Minibinder variants against a bacterial hemerythrin-like domain-containing protein

The target was a bacterial hemerythrin-like domain-containing protein.

Target sequence: MSRFAWDDSISLNIAAIDDQHKALISWIDALYESVQKCEGEQVIGDVLQKLISYVVMHFNEEERLMLSFNYPVFTSHRQEHDYYVTKLKDLQERFRKGEEISGDTLDFMADWIVCHIKGTDQNFGRFLREIPKK

Starting binder: MNESSGYVHLDPGFRKMVIDIFVNLLMDYFPKKTKANVRYYVKKFVRENPKLTALELFYKILDELESQ

Here is the predicted structure of the unmutated complex.
Amino acid sequence: MSRFAWDDSISLNIAAIDDQHKALISWIDALYESVQKCEGEQVIGDVLQKLISYVVMHFNEEERLMLSFNYPVFTSHRQEHDYYVTKLKDLQERFRKGEEISGDTLDFMADWIVCHIKGTDQNFGRFLREIPKK
Amino acid sequence: MNESSGYVHLDPGFRKMVIDIFVNLLMDYFPKKTKANVRYYVKKFVRENPKLTALELFYKILDELESQ
């Protein structure tokens, strides 16, 4: 899906985090593809589990950086992380109970994370770039 | 995860990421220094200051490089 394509405006200029964002976008694309191709409960469930595991790891890495640099709005940033993880786990549980994943749900999950990366994460990137101006 | 999870020394992977961030920021500030020299001081200060947060450590390295 072209809406998930990487472009340079998304970069935080932190190589490890930018790589994780690219991987996140790829997992979201994989979930979209598995659902649209009707690839079956086991394939879709596996992709969803891998996406959740990656999101949790990625958010943990960002939060560790924020704590290490004493990021002043860490708590509100973590609340966004917690919200998204909760929504993904709720989706996973509903899928395990036999609920199909709707296109609207996929769009919400993809749009939310892209907006988070382009918005809230950029505030952290800007904070880091301004540290040396002391 | 506990409050101490934000310290640089917690694990080698996180330490490497913070070192890379420090070098990138410091090279923008000190373009006439070599990347190898900046990286040497970053690694040295990370090793020698296990109880500092990344921000505290960054300013300590910045002060060192400015004094040279």
């Amino acid at each position: 899906m072209s809406r998930f394509a990487w472009d340079d405006s998304i970069s935080l200029n932190i190589a490890a985090i930018d790589d994780q964002h690219k991987a996140l976008i790829s997992w979201i694309d994989a979930l979209y593809e598995s659902v649209q191709k009707c690839e079956g409960e086991q394939v879709i469930g596996d992709v969803l589990q891998k996406l959740i595991s990656y999101v949790v790891m990625h958010f943990n890495e960002e939060e560790r950086l924020m704590l290490s640099f004493n990021y002043p709005v860490f708590t509100s940033h973590r609340q966004e992380h917690d919200y998204y993880v909760t929504k993904l786990k709720d989706l996973q549980e509903r899928f395990r109970k036999g609920e199909e994943i709707s296109g609207d749900t996929l769009d919400f999950m993809a749009d939310w994370i892209v907006c988070h990366i382009k918005g809230t994460d950029q505030n952290f990137g800007r904070f880091l770039r301004e540290i040396p101006k002391k | 995860m506990n409050e101490s999870s934000g310290y640089v020394h917690l694990d080698p992977g996180f330490r490497k990421m913070v070192i890379d961030i420090f070098v990138n920021l410091l090279m923008d500030y000190f373009p006439k220094k070599t990347k190898a020299n900046v990286r040497y001081y970053v690694k040295k200060f990370v090793r020698e200051n296990p109880k500092l947060t990344a921000l505290e450590l960054f300013y300590k390295i910045l002060d060192e490089l400015e004094s040279q």

All structures and binding effects here were computed, and would need experiments to confirm them.

The first variant was T53N, in the binder loop just before helix 3, where the threonine only grazed target S68. With T53N in place, predicted binding rose, and this became the running best. The asparagine formed a hydrogen bond to target N70, probably because its amide could reach a partner that the shorter threonine could not.

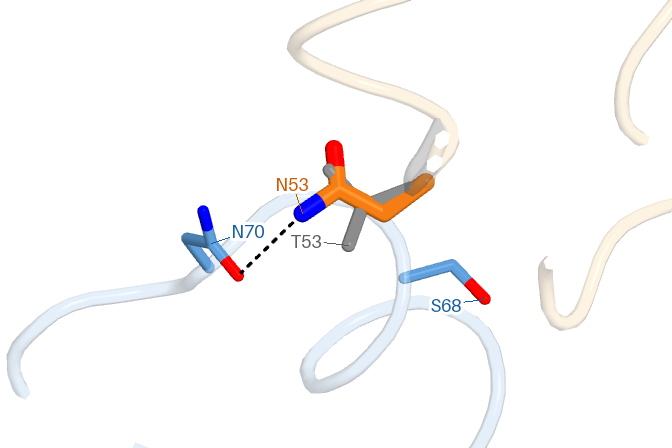
T53N beside target S68 and N70, with the old side chain in gray, the new one in orange and target residues in blue. Throughout, dashed lines are the polar contacts of just the one model drawn; the text goes by what most predictions agree on, which may be fewer bonds.

Next came Y7A+Y29Q+Y59D. Loop residue Y7 had brushed target S68, Y29 in helix 1 had rested on target P132, and Y59 in helix 3 had lain against target I131 and K134, hydrogen bonding to the I131 backbone. The predicted result was a loss relative to the running best. A7 and D59 made no lasting contact, Q29 only skimmed P132, and hydrogen bonds from binder N53 to target N70 and binder L55 to target S68 disappeared. Lost aromatic packing was a plausible cause, though no single tyrosine could be blamed.

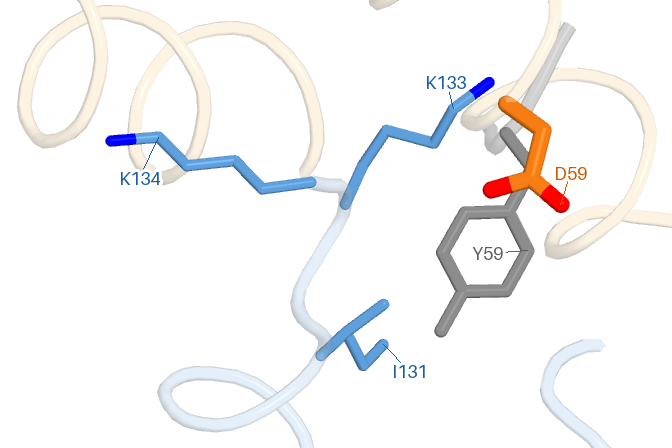
Y59D with target I131, K133 and K134.

F14W+A54H changed a helix 1 phenylalanine that sat against target R64 and L65, and a helix 3 alanine that touched target S68 and F69 and shared a backbone hydrogen bond with S68. The prediction was a large regression from the running best. No reliable bound arrangement emerged, so there were no new contacts to read. Both replacements were larger and may have crowded the target helix.

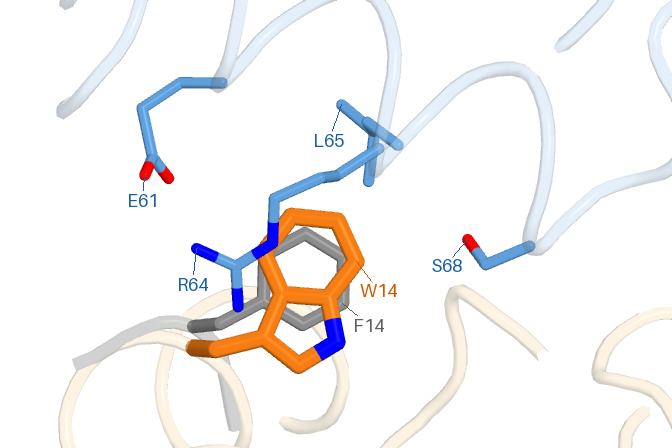
F14W with target E61, R64, L65 and S68.

D11W+A54L replaced the loop aspartate that formed a salt bridge with target R64, along with the same alanine beside target S68 and F69. With this pair in place, predicted binding fell sharply, and the binder could not be placed with confidence. Losing the charge pair, adding bulk where the backbones met, or both could have been responsible.

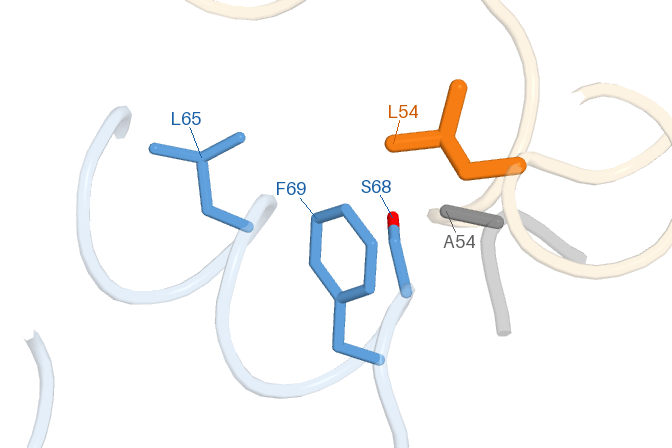
A54L with target L65, S68 and F69.

F14Y+D63L added a hydroxyl to the ring lying on target R64 and L65, and replaced a helix 3 aspartate that had no stable target contact in this model. Computed binding showed a heavy loss relative to the running best, with no trustworthy pose. Burying a hydroxyl near a leucine might have been costly, but an effect of D63L could not be excluded.

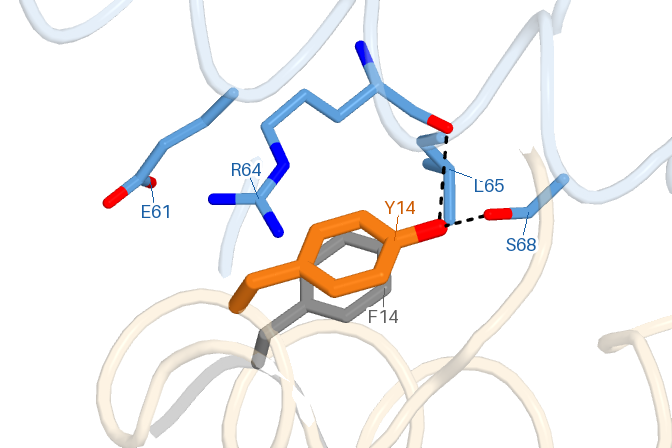
F14Y with target E61, R64, L65 and S68.

In E3N+F58Y, the loop glutamate had no regular partner, while F58 in helix 3 had leaned on target I131 and P132. The prediction was an improvement on the running best, so both mutations were carried forward with T53N. N3 remained free, Y58 kept only I131, and binder L25 gained contact with target R129. The binder may have settled a little differently, but the contacts did not clearly explain the gain or assign it to either mutation.

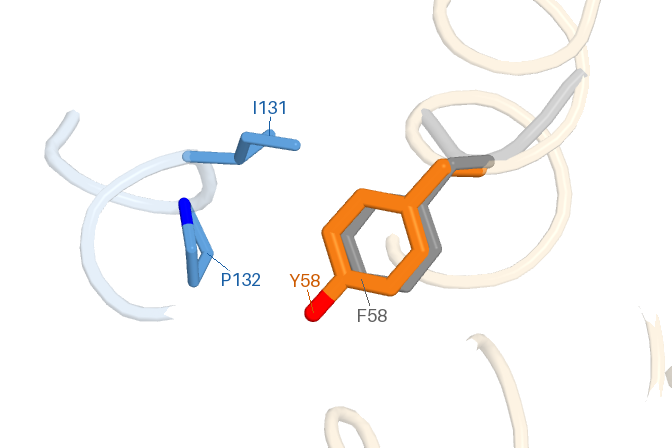
F58Y with target I131 and P132.

M1Q altered the binder's first residue, which had no persistent contact with the target. With M1Q in place, predicted binding stayed about level, and the running best was unchanged. The glutamine found no partner either, as might be expected at a loose terminus. A salt bridge between binder D63 and target K134, present in the running best, vanished without evident cost.

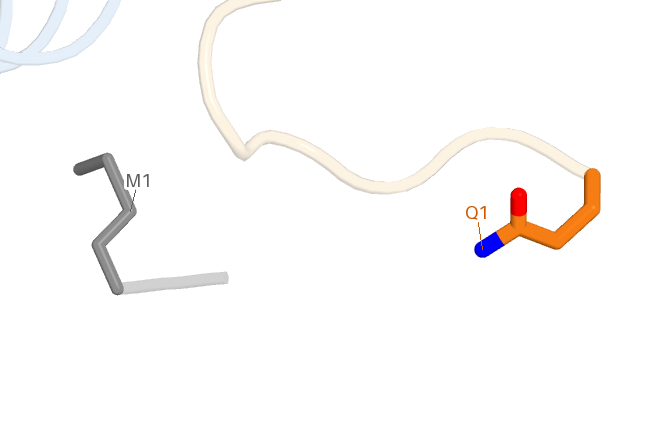
M1Q, with the old binder laid onto the new pose and no target residue near enough to draw.

F14L+Y29F made two changes in helix 1. In the running best, F14 covered target R64, L65 and S68, and Y29 hydrogen bonded to the backbone of target R129. The modelled result for binding was a large loss. L14 touched the same residues, while F29, lacking the hydroxyl, rested on target P132. Binder G6 lost its backbone hydrogen bond to target S68, and binder L25 left target L128 and R129. Leucine may have filled the site less well than a flat ring, although its effect was not separated from that of Y29F.

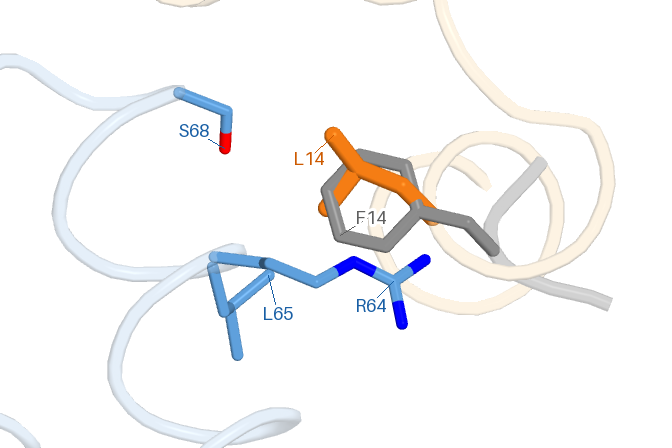
F14L with target R64, L65 and S68.

D11Q+F14Q+M17S changed the salt bridge partner of target R64, the ring on target R64, L65 and S68, and a helix 1 methionine nestled against target A16, I17 and L65. This was predicted to be a severe regression from the running best, and no dependable complex was obtained. Neutral polar side chains presumably could not stand in for both a charge pair and a hydrophobic patch.

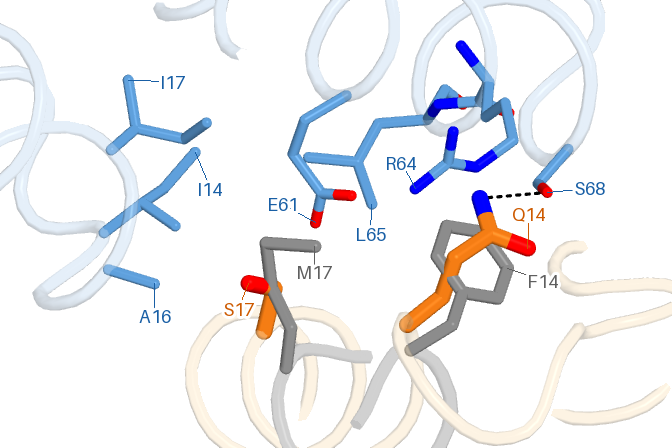
M17S and F14Q with target I14, A16, I17, E61, R64, L65 and S68.

G6E+M17L replaced a loop glycine whose backbone hydrogen bonded to target S68, and that same methionine on target A16, I17 and L65. With both in place, predicted binding held roughly steady, and neither was kept. E6 preserved the backbone bond and lay against target L67 and S68, while L17 touched target E61 and L65. Binder I21 traded target F69 for target I17. The gains and losses may simply have balanced.

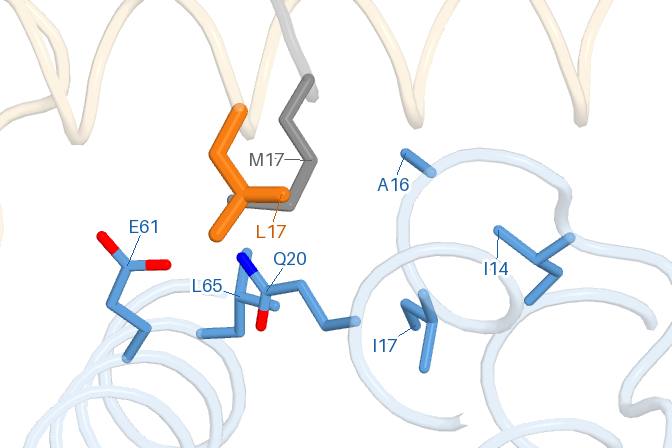
M17L with target I14, A16, I17, Q20, E61 and L65.

D11L+L25P replaced the aspartate paired with target R64 and a helix 1 leucine that contacted target L128 and R129. Predicted binding came out far below the running best, and the binder's position was uncertain. Proline lacks the backbone NH that a helix relies on, so it may have distorted helix 1, while leucine at position 11 could not form the salt bridge.

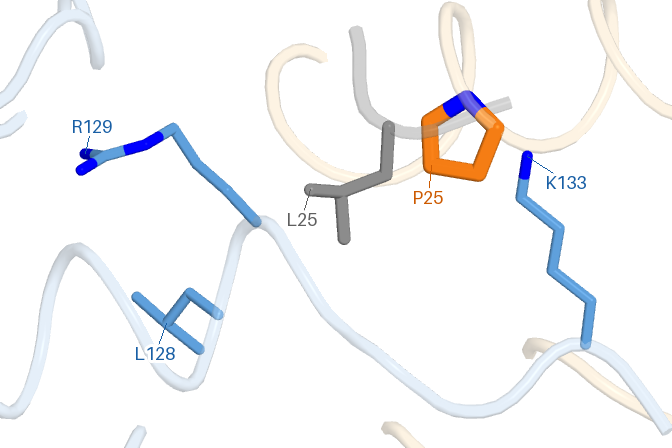
L25P with target L128, R129 and K133.

L62R changed a helix 3 leucine that had no consistent target contact. The calculation gave a regression from the running best. The arginine hydrogen bonded to the backbone of target P132 and K134, but binder L25 moved from target L128 and R129 to P132, and binder Y59 lost target K134. In this background, the new bonds apparently did not make up for the rearranged packing.

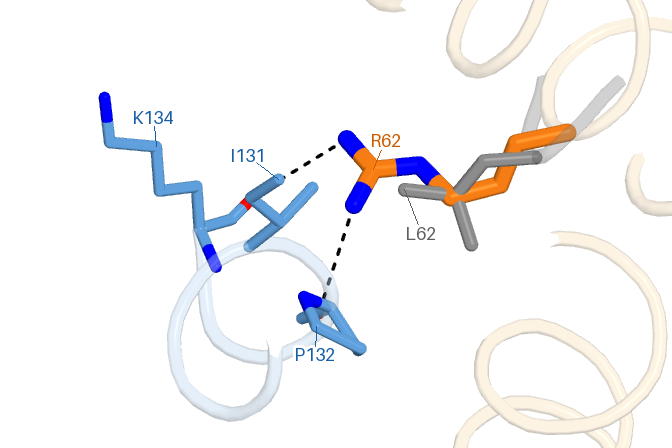
L62R with target I131, P132 and K134.

F14Y+L25M revisited the ring on target R64, L65 and S68 and the leucine on target L128 and R129. With these mutations in place, predicted binding dropped steeply, leaving no credible pose. F14Y had now fared badly with two different companions, which pointed toward the hydroxyl as a problem without isolating it.

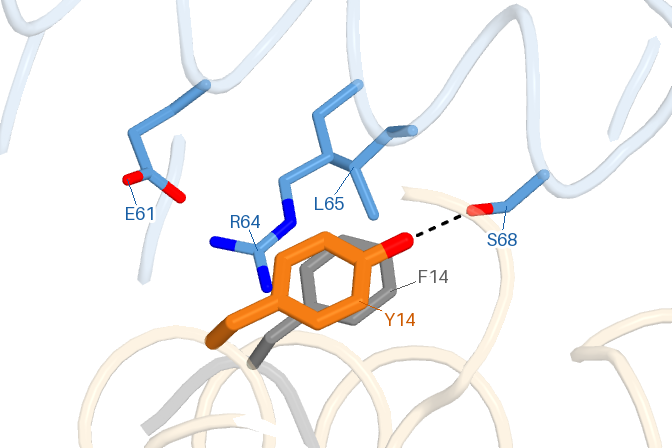
F14Y beside target E61, R64, L65 and S68.

M1Q+F22L+L62R combined changes at two positions lacking steady target contacts, 1 and 62, with one in helix 1, where F22 had sat against target F69. The predicted result was a large gain, and all three entered the running best. Q1 stayed free, L22 still met F69, and R62 hydrogen bonded to the backbone of target K134. Binder M17 picked up target I14, binder L25 shifted from target L128 and R129 to I131 and P132, and binder Y59 lost its packing against target I131.

Since M1Q alone had been neutral and L62R alone unfavorable, F22L looked important, either itself or in combination. A smaller side chain against target F69 might have let the helices seat in a way that suited the arginine, but F22L was never tried alone.

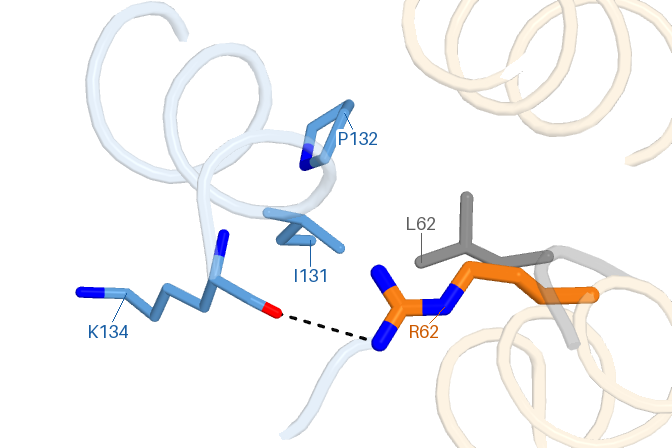
L62R beside target I131, P132 and K134.

N53L+A54L altered the entrance to helix 3. N53 had touched target S68 and hydrogen bonded to target N70, while A54 had sat against target S68 and F69, with backbone hydrogen bonding to S68. The prediction was a major regression from the running best. L53 kept S68 but lost the N70 bond, and L54 kept its packing but only part of the hydrogen bonding. Binder L55 also lost target N70. A new bond from binder N24 to the backbone of target N13, and contact between binder L25 and target L128, evidently did not compensate. This snug, polar junction probably had little use for leucines, consistent with the poor showing of every variant that enlarged A54.

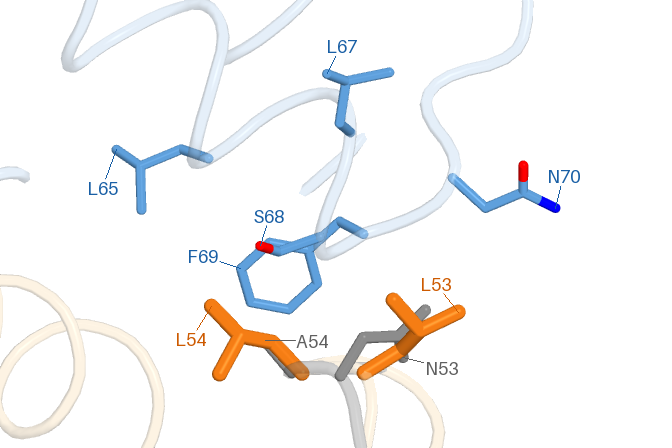
A54L and N53L with target L65, L67, S68, F69 and N70.

Y29R replaced the helix 1 tyrosine, which now rested on target P132. With Y29R in place, predicted binding stayed about level, and the running best stood. The arginine also lay against P132, suggesting that its aliphatic stretch could substitute for the ring. Binder R62 lost its bond to the backbone of target K134, so that bond seemed dispensable.

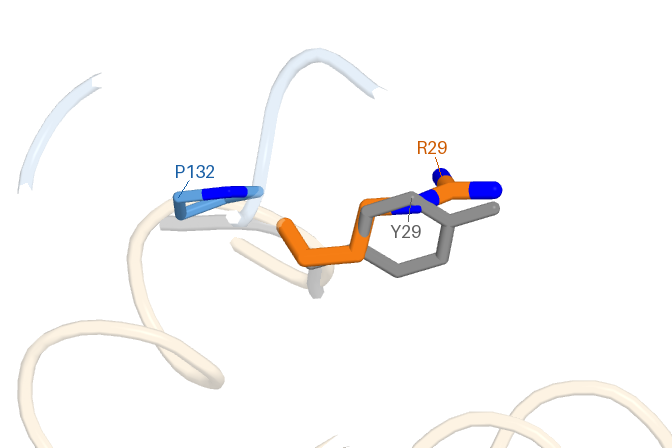
Y29R with target P132.

The best design overall was M1Q+E3N+F22L+T53N+F58Y+L62R, which had a confidently modelled interface and was predicted to bind far better than the start.

Final binder: QNNSSGYVHLDPGFRKMVIDILVNLLMDYFPKKTKANVRYYVKKFVRENPKLNALELYYKIRDELESQ

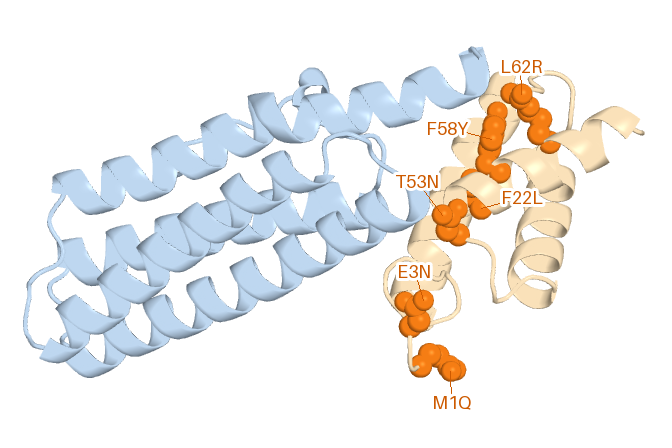
The whole final complex, with the target in pale blue, the binder in pale orange and side chains that differ from the start as orange spheres.

The predictions favored a binder that covered the target's hydrophobic surface and made polar contacts around it. In helix 1, that meant phenylalanine at 14 against target R64 and L65, and aliphatic side chains at 17, 21, 22 and 25 across target I14, A16, I17, L65, F69, I131 and P132. In helix 3, L55 met target F69, N70 and I131, and a tyrosine at 58 also met I131. The favored polar contacts were aspartate at 11 to target R64, asparagine at 53 to target N70, and backbone hydrogen bonds from binder positions 6, 54 and 55 to target S68, with a small alanine at 54.

Binder positions 1 and 29 tolerated the single changes tried, whereas arginine at 62 was favored only alongside M1Q+F22L. Judging from combined mutations, the predictions argued against replacing binder F14, enlarging A54, removing the charge at D11, stripping several tyrosines at once, or putting proline into helix 1.